# Changing a minibinder one residue at a time against a LURP-one-related protein

The surface this binder covers is a stretch of beta strands and their neighbouring loops, where valine, isoleucine and tyrosine side chains lie among histidines and charged residues. It belongs to a LURP-one-related/scramblase family protein from Frisingicoccus sp., and the sequence here may be just one domain of it.

Target: MRYHIKEKVLSLHGAYKISDENGNECYHVKQNAVSLTNKTHLYDMNDREIALIHRKAVSMHSVHYLEMADGTQGIISEKKLFQLHDNYRVDGFDWQVNGDLFGHEFQILNSDNQVIAESTEAWFSIGDLFTIDIYDETQTEKVLVVLITLSLIHRDREAAMSSTSSH

The minibinder has 75 residues and meets this surface with its first two helices.

Starting design: GREERNEKTKLRRAILKSLDPADDVGSPEERAESDRIFLRMLAAKTPDQLREILADAQRLRVRAERDAAERAAAQ

A model of the two together, with the target as the first chain:
């Protein structure tokens, strides 16, 4: 099943929606912009919290920790420095993200090295922030949480590059 | 192995969650200590190192919550 992440036009807090390939809104995402730490919440359409993504950033490092509603935990760590490619481990899920985040060309692999989801720019519709095709549909919500985290990392790197140009 | 990776993940999550009060309502000194604990967590390689760091994060949490409560009571 293919999903599209789009920014909600009417929200003040960088809220996103996640729609399937048939245009059905399946999830929505809210960021808490008022705390010293960035918290991003994933909800289903009944406003039930599916997951929490919590970002902590210090110096040249950041960590996103992921908490699924069922108690499953994940961690994605990165340096803030510019990188041309993105290879992330999702500690706790035992997954890998391989590819080019800036080019929107990447795969998510499980612990058996099987591709469970994939993104390519050719699948983007107008206004998409990210698009993902999920091959293992039993892992849909965990894949979407990882994708949301990657979209946050992408946004942070774009902001850091703008600040670096004034350096 | 996998059991060790799972234990490290759980410990890092607990450390990060324990830092929230200092980050949200802590004094400048408490926020600086939170940052030092965070950097130690990133450098840690073993579950034992992470358990020591968690203990420090929990002590900071207690102090930050107490100090914030004292400030609120003084207003």
């Amino acid at each position: 099943m293919r999903y599209h992440i789009k920014e909600k036009v009417l929200s003040l807090h960088g809220a996103y929606k996640i729609s399937d390939e048939n245009g059905n809104e399946c999830y929505h995402v809210k960021q808490n912009a008022v705390s010293l730490t960035n918290k991003t919440h994933l909800y289903d359409m009944n406003d039930r919290e599916i997951a929490l993504i919590h970002r902590k950033a210090v110096s040249m490092h950041s960590v996103h920790y992921l908490e699924m509603a069922d108690g499953t935990q994940g961690i994605i760590s990165e340096k803030k420095l510019f990188q041309l490619h993105d290879n992330y481990r999702v500690d706790g899920f035992d997954w890998q993200v391989n590819g080019d985040l800036f080019g929107h060309e990447f795969q998510i692999l499980n612990s058996d090295n099987q591709v469970i989801a994939e993104s390519t720019e050719a699948w983007f519709s107008i206004g998409d922030l990210f698009t993902i095709d999920i091959y293992d549909e039993t892992q849909t919500e965990k894949v979407l949480v990882v994708l949301i985290t990657l979209s946050l990392i992408h946004r942070d790197r774009e902001a850091a590059m703008s600040s670096t140009s004034s350096h | 192995g996998r059991e060790e990776r799972n234990e490290k993940t759980k410990l890092r999550r607990a450390i990060l969650k324990s830092l929230d009060p200092a980050d949200d309502v802590g004094s400048p000194e408490e926020r600086a200590e939170s940052d030092r604990i965070f950097l130690r967590m990133l450098a840690a390689k073993t579950p034992d190192q992470l358990r020591e760091i968690l203990a420090d994060a929990q002590r900071l949490r207690v102090r930050a919550e107490r100090d914030a409560a004292e400030r609120a009571a003084a207003q």

Every structure and binding effect below is a computed estimate, and confirming any of them would take an experiment. Each candidate makes one change to the baseline, meaning the best design so far, and is compared with it.

## D20->E

Binder D20, in helix 1, forms a salt bridge with target K39 and a hydrogen bond with target H54. Glutamate keeps the charge and adds one carbon of reach.

The sequence containing D20->E is predicted to bind more tightly, and it becomes the baseline. E20 gives up the salt bridge and hydrogen bonds to target H54 and Y65. The binder also shifts: its K17 pairs with target E67, its L19 settles against target K56, and its R5 comes near the like-charged target R89. Reaching Y65 may be what helps, though that is hard to separate from the shift.

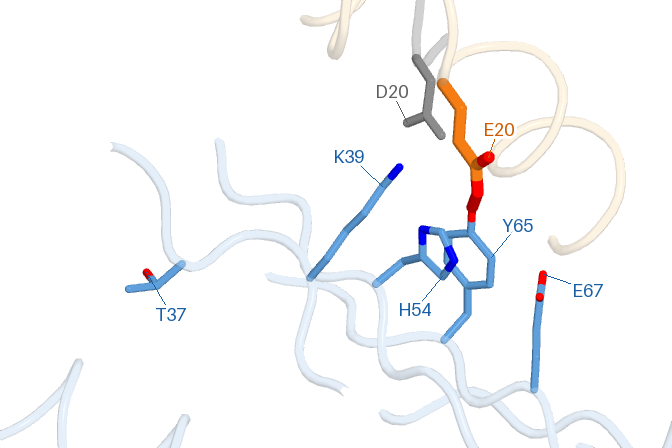
D20->E, with the old side chain in gray, the new one in orange, and target T37, K39, H54, Y65 and E67 in blue. Each close-up shows one of several predicted models, with close polar atoms joined by dashes; a bond that most other predictions lack is treated as absent in the text.

## K8->M

Binder K8, also in helix 1, makes no lasting contact with the target. Methionine replaces it with an uncharged chain.

What K8->M does, in the model, is boost binding, so it is carried forward. M8 has no steady partner on the target either, and the contacts don't explain the gain.

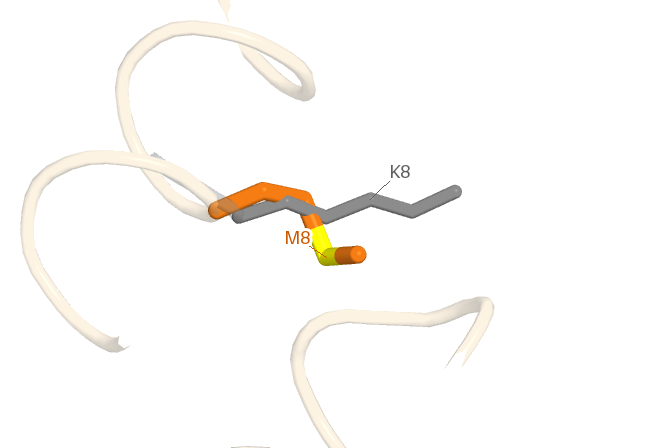
K8->M, with no target residue near enough to draw.

## A43->E

Binder A43 sits in helix 2 and has no regular contact with the target. This candidate gives it a longer, negative side chain.

Grafting A43->E onto the baseline leaves its predicted grip about the same, and alanine stays. E43 doesn't engage the target either, which probably explains the indifference.

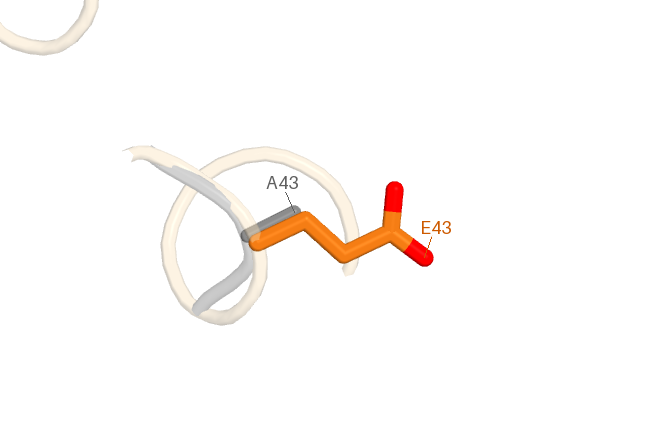
A43->E, with no target residue within drawing distance.

## R13->Y

Binder R13, in helix 1, lies across target Y65, Q73 and I75 and hydrogen bonds to Q73. Tyrosine trades its flexible, charged chain for an aromatic ring.

When binding is computed for R13->Y, the change helps a great deal, and it joins the baseline. Y13 rests on the same three residues plus target L66. Elsewhere, binder D24 meets target T37, while binder K17 loses its bridge to target E67. A flat ring probably covers this partly hydrophobic patch of strands better than arginine does.

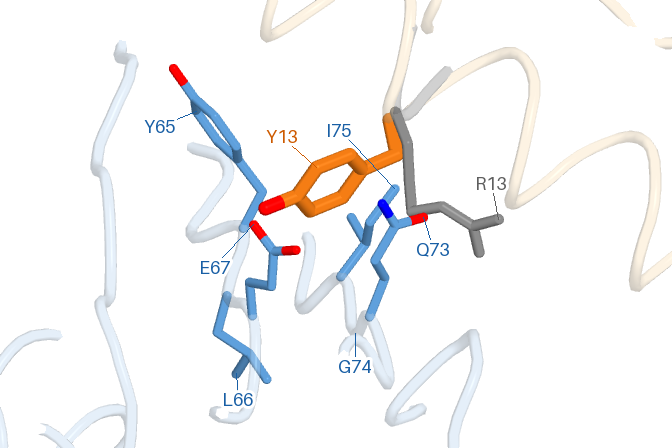
R13->Y beside target Y65, L66, E67, Q73, G74 and I75.

## D24->E

Binder D24, in helix 1, leans on T37 in a target loop. Glutamate extends its negative charge outward.

Set against the baseline, D24->E roughly matches it in predicted binding and is not kept. E24 forms a salt bridge with target K39 in place of the T37 contact. The exchange may simply be even, since charge pairs compete with water and often add little.

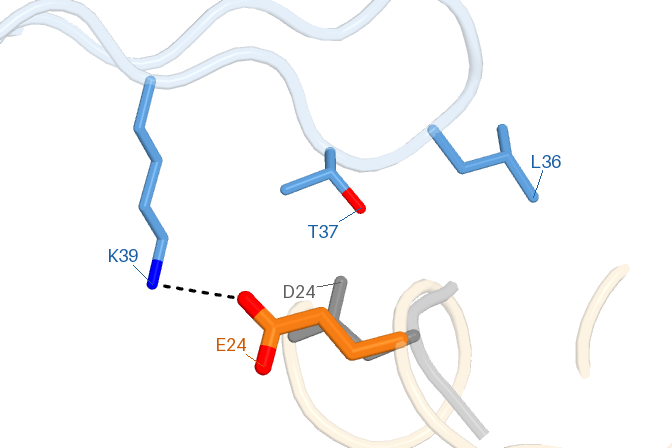
D24->E near target L36, T37 and K39.

## E20->I

Binder E20 hydrogen bonds to target H54 and Y65 and also rests against Y65. An isoleucine side chain can make neither bond.

From what the model says, E20->I likely has little effect on binding, so glutamate stays. I20 nestles against both target rings. Binder Y13 gains a hydrogen bond to the backbone of target L66, the backbone of binder L16 gains one to target Y65, and binder K17 pairs with target E67 again. Glutamate and isoleucine both reach Y65, which aspartate does not, so that contact may matter more than charge.

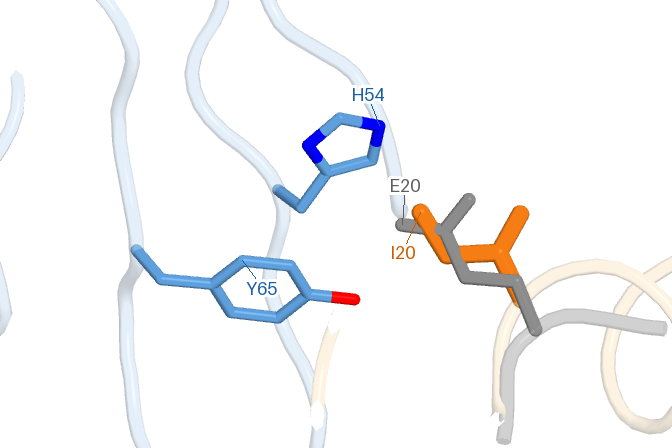
E20->I next to target H54 and Y65.

## R12->K

In the baseline, binder R12 on helix 1 forms a salt bridge with target D91. Lysine carries the same charge on a shorter side chain.

The sequence containing R12->K is predicted to bind far more loosely and is dropped. The model cannot place this candidate reliably, so there are no new contacts to read. Charge alone appears insufficient; arginine's reach, and the paired hydrogen bonds it can offer a carboxylate, may be needed.

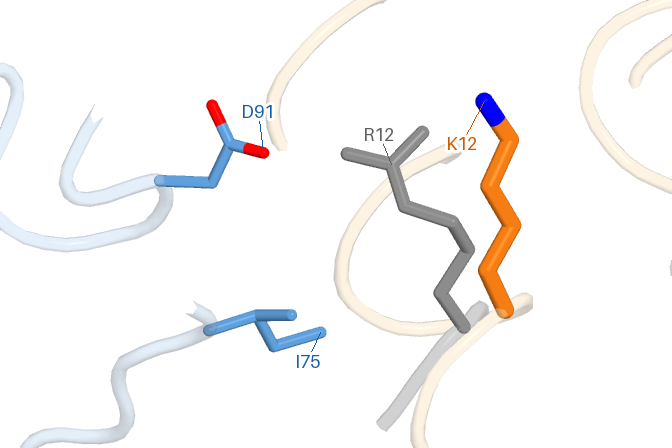
R12->K laid onto the baseline's pose, with target I75 and D91.

## L19->I

Binder L19, in helix 1, rests against target K56. Isoleucine is the same size but branches closer to the backbone.

Basically, L19->I leaves predicted binding as it was, and leucine is retained. I19 only grazes K56, which suggests that snug contact from this position is not critical.

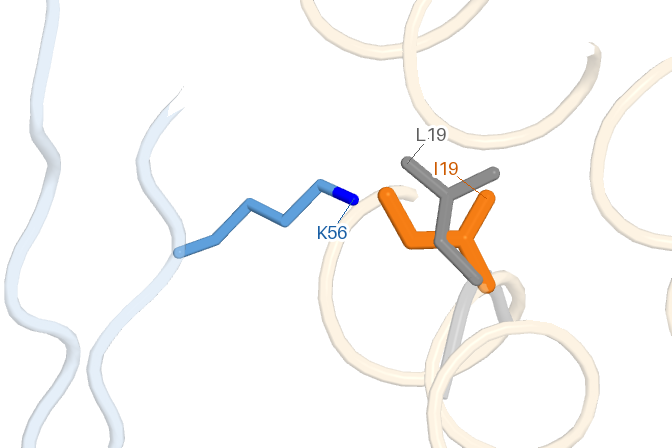
L19->I beside target K56.

## Y13->H

Binder Y13 covers target Y65, L66, Q73 and I75. Histidine offers a smaller, more polar ring.

Putting Y13->H into the baseline leaves its modelled grip essentially unchanged, so tyrosine remains. H13 still lies on target Y65, Q73 and I75, and it hydrogen bonds to Q73 and the L66 backbone. Binder K17 also regains its bridge to target E67. These polar contacts may make up for the smaller ring.

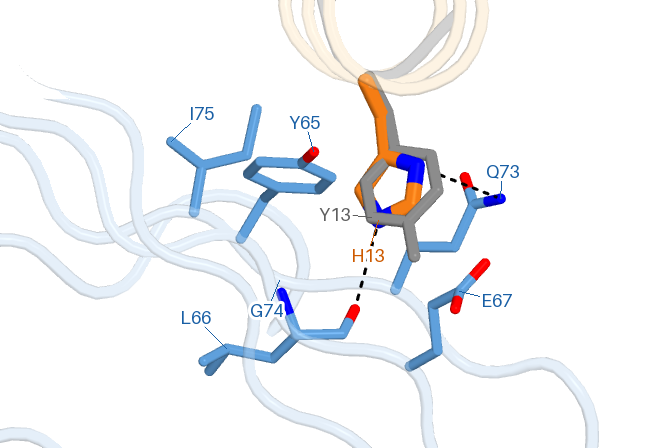
Y13->H among target Y65, L66, E67, Q73, G74 and I75.

## Y13->F

Phenylalanine removes only the hydroxyl from binder Y13, the residue seated on target Y65, L66, Q73 and I75.

Evaluated in the model, Y13->F neither helps nor hurts binding appreciably, and the baseline holds. F13 touches all four residues plus target E67. Binder K17 bridges to E67, while binder R2 loses its bridge to target D94. With three different rings faring alike, the aromatic face looks like the useful feature.

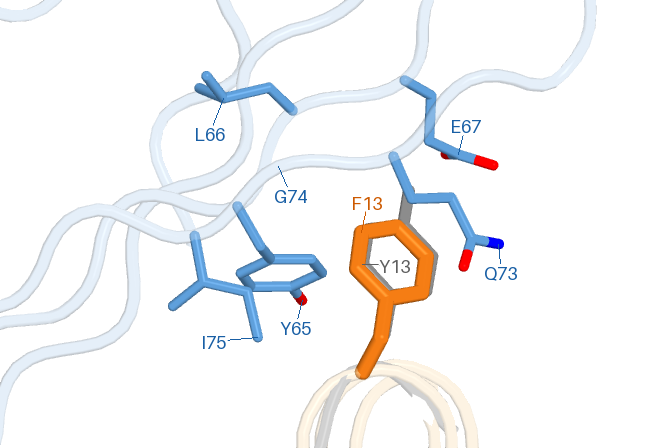
Y13->F against target Y65, L66, E67, Q73, G74 and I75.

## R12->Q

This candidate replaces binder R12, the salt bridge partner of target D91, with glutamine, which is polar but neutral.

In predicted binding, R12->Q underperforms the baseline by a wide margin and is discarded. No trustworthy bound arrangement emerges. Since neither lysine's charge nor glutamine's hydrogen bonding is enough, the position probably depends on arginine's combination of charge, length and shape.

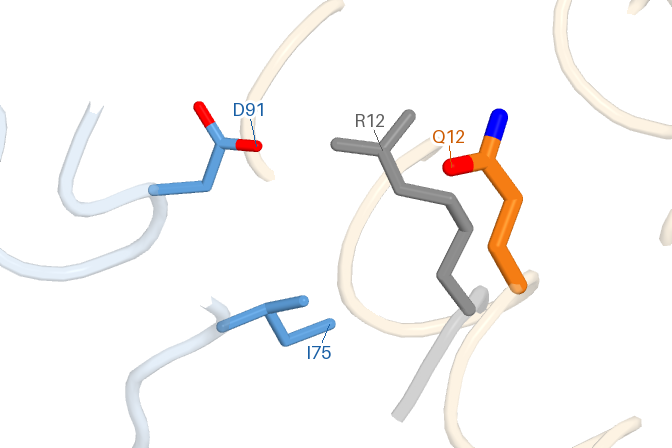
R12->Q laid onto the baseline's pose, near target I75 and D91.

## D24->V

Binder D24 touches target T37. Valine takes away its charge and leaves a small, branched hydrophobic group.

According to the model, D24->V likely makes little difference to binding, and aspartate stays. V24 sits against T37 as well, so this contact seems not to need a charge.

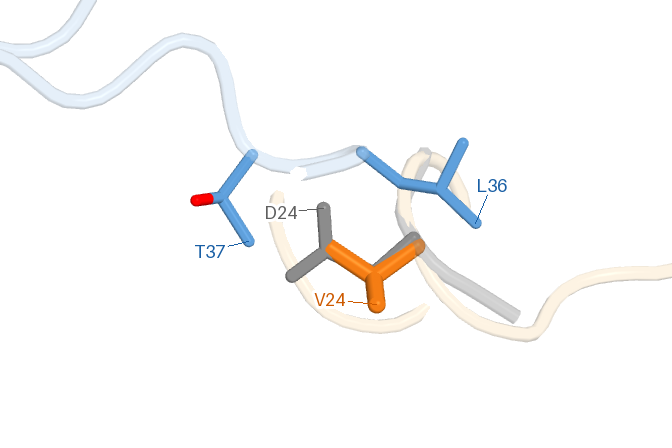
D24->V near target L36 and T37.

## D23->Q

Binder D23, in helix 1, lies against target K56 and forms a salt bridge with it. Glutamine is longer and uncharged.

The sequence containing D23->Q is expected to bind more loosely and is set aside. Q23 stays in contact with K56 and hydrogen bonds to it, but the salt bridge is gone, and binder D24 loses touch with target T37. A neutral amide is probably a poorer partner for this lysine than a carboxylate.

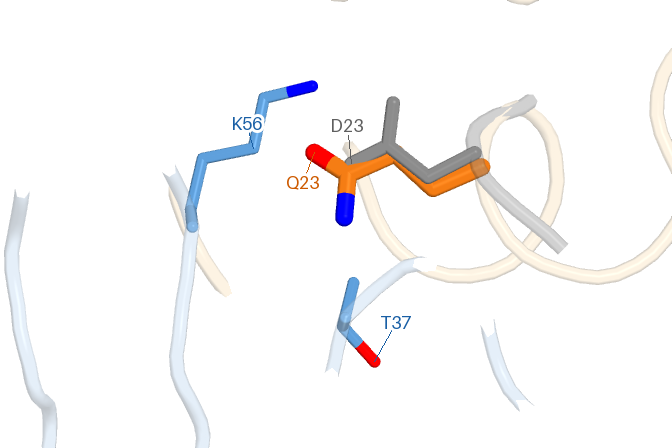
D23->Q with target T37 and K56.

## L16->A

Binder L16, in helix 1, fits against target V63 and Y65. Alanine cuts it back to a methyl group.

What L16->A does is reduce predicted binding, so leucine stays. A16 reaches only Y65. Binder L19 comes off target K56, and binder E20 loses both its hydrogen bond and its packing with Y65, although binder Y13 gains a hydrogen bond to the target L66 backbone. Leucine's bulk seems to fill a hydrophobic space and help seat its neighbours.

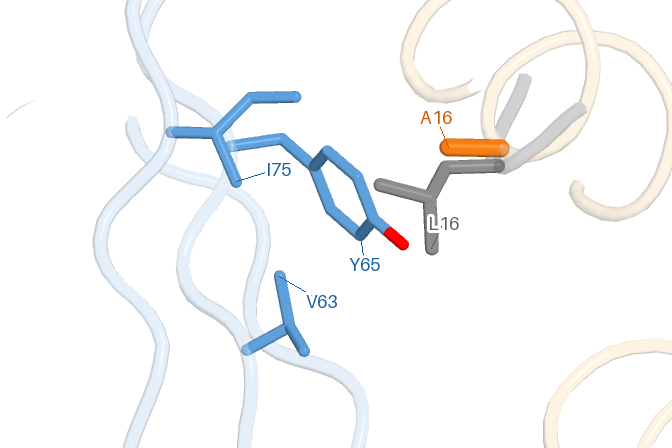
L16->A facing target V63, Y65 and I75.

## D24->L

Leucine puts a larger hydrophobic side chain where binder D24 meets target T37.

Grafted onto the baseline, D24->L leaves the computed grip much as it is, and it is not adopted. L24 rests on target L36 instead. Aspartate, glutamate, valine and leucine all fare similarly here, which suggests that this loop asks for no particular chemistry.

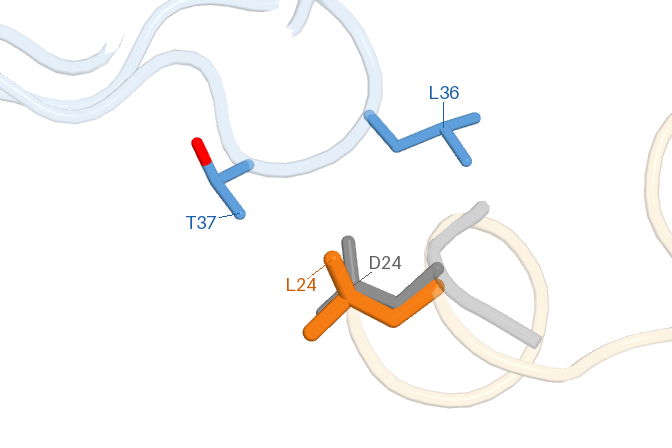
D24->L beside target L36 and T37.

## F38->D

Binder F38, in helix 2, presses on target K56, V58 and V63. Aspartate replaces its large ring with a short, charged group.

Binding is computed for F38->D, which hurts it severely, and phenylalanine is kept. The model finds no dependable placement for the binder. The likely cause is lost hydrophobic contact together with the cost of putting a charge against two valines, which the nearby lysine apparently cannot offset.

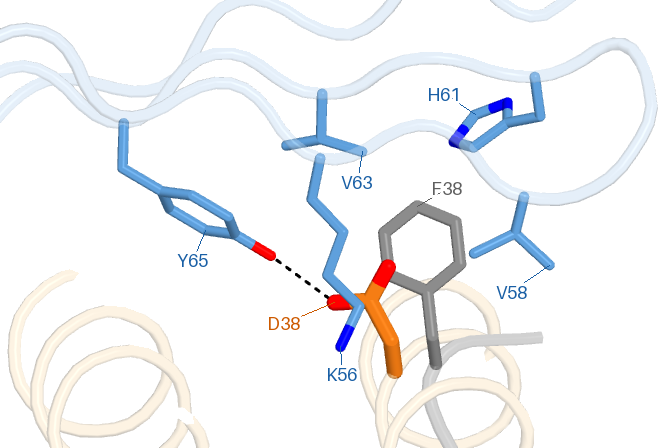
F38->D laid onto the baseline's pose, with target K56, V58, H61, V63 and Y65.

## D20->E, K8->M and R13->Y together

The best design overall carries these three changes. It is predicted to bind far better than the starting design, and its interface is modelled with confidence.

Final design: GREERNEMTKLRYAILKSLEPADDVGSPEERAESDRIFLRMLAAKTPDQLREILADAQRLRVRAERDAAERAAAQ

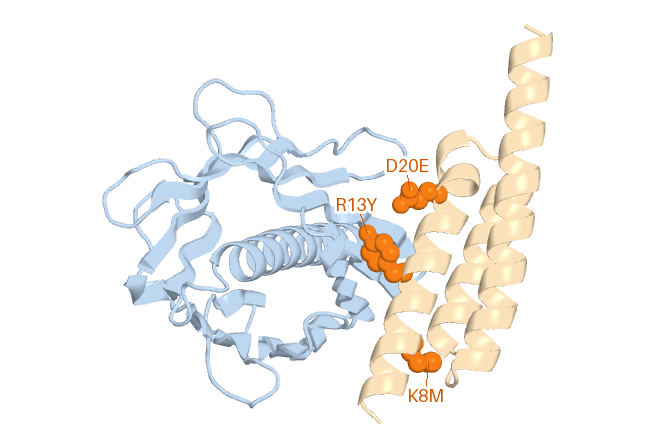
The whole final complex, with the target in pale blue, the binder in pale orange, and the side chains that differ from the start as orange spheres.

## What this target wants from a binder

The predictions favor generous hydrophobic cover over the target's strands. That means an aromatic ring at binder position 13 over target Y65 and I75, leucine's bulk at 16 against target V63 and Y65, and phenylalanine at 38 against target K56, V58 and V63. They also favor two charge pairs: arginine at binder position 12 for target D91, and aspartate at 23 for target K56. Binder S34, D35, L39 and L42 add contacts from helix 2, but their importance is untested.

At binder position 20, the model prefers a side chain that reaches target Y65 as well as H54, whether glutamate or isoleucine. It prefers methionine to lysine at 8, for no visible reason at the interface, while positions 19, 24 and 43 tolerate the changes tried.

On these predictions, the things to avoid are swapping binder R12 even for lysine, neutralizing its D23, shrinking its L16, and putting a short, charged side chain in place of its F38.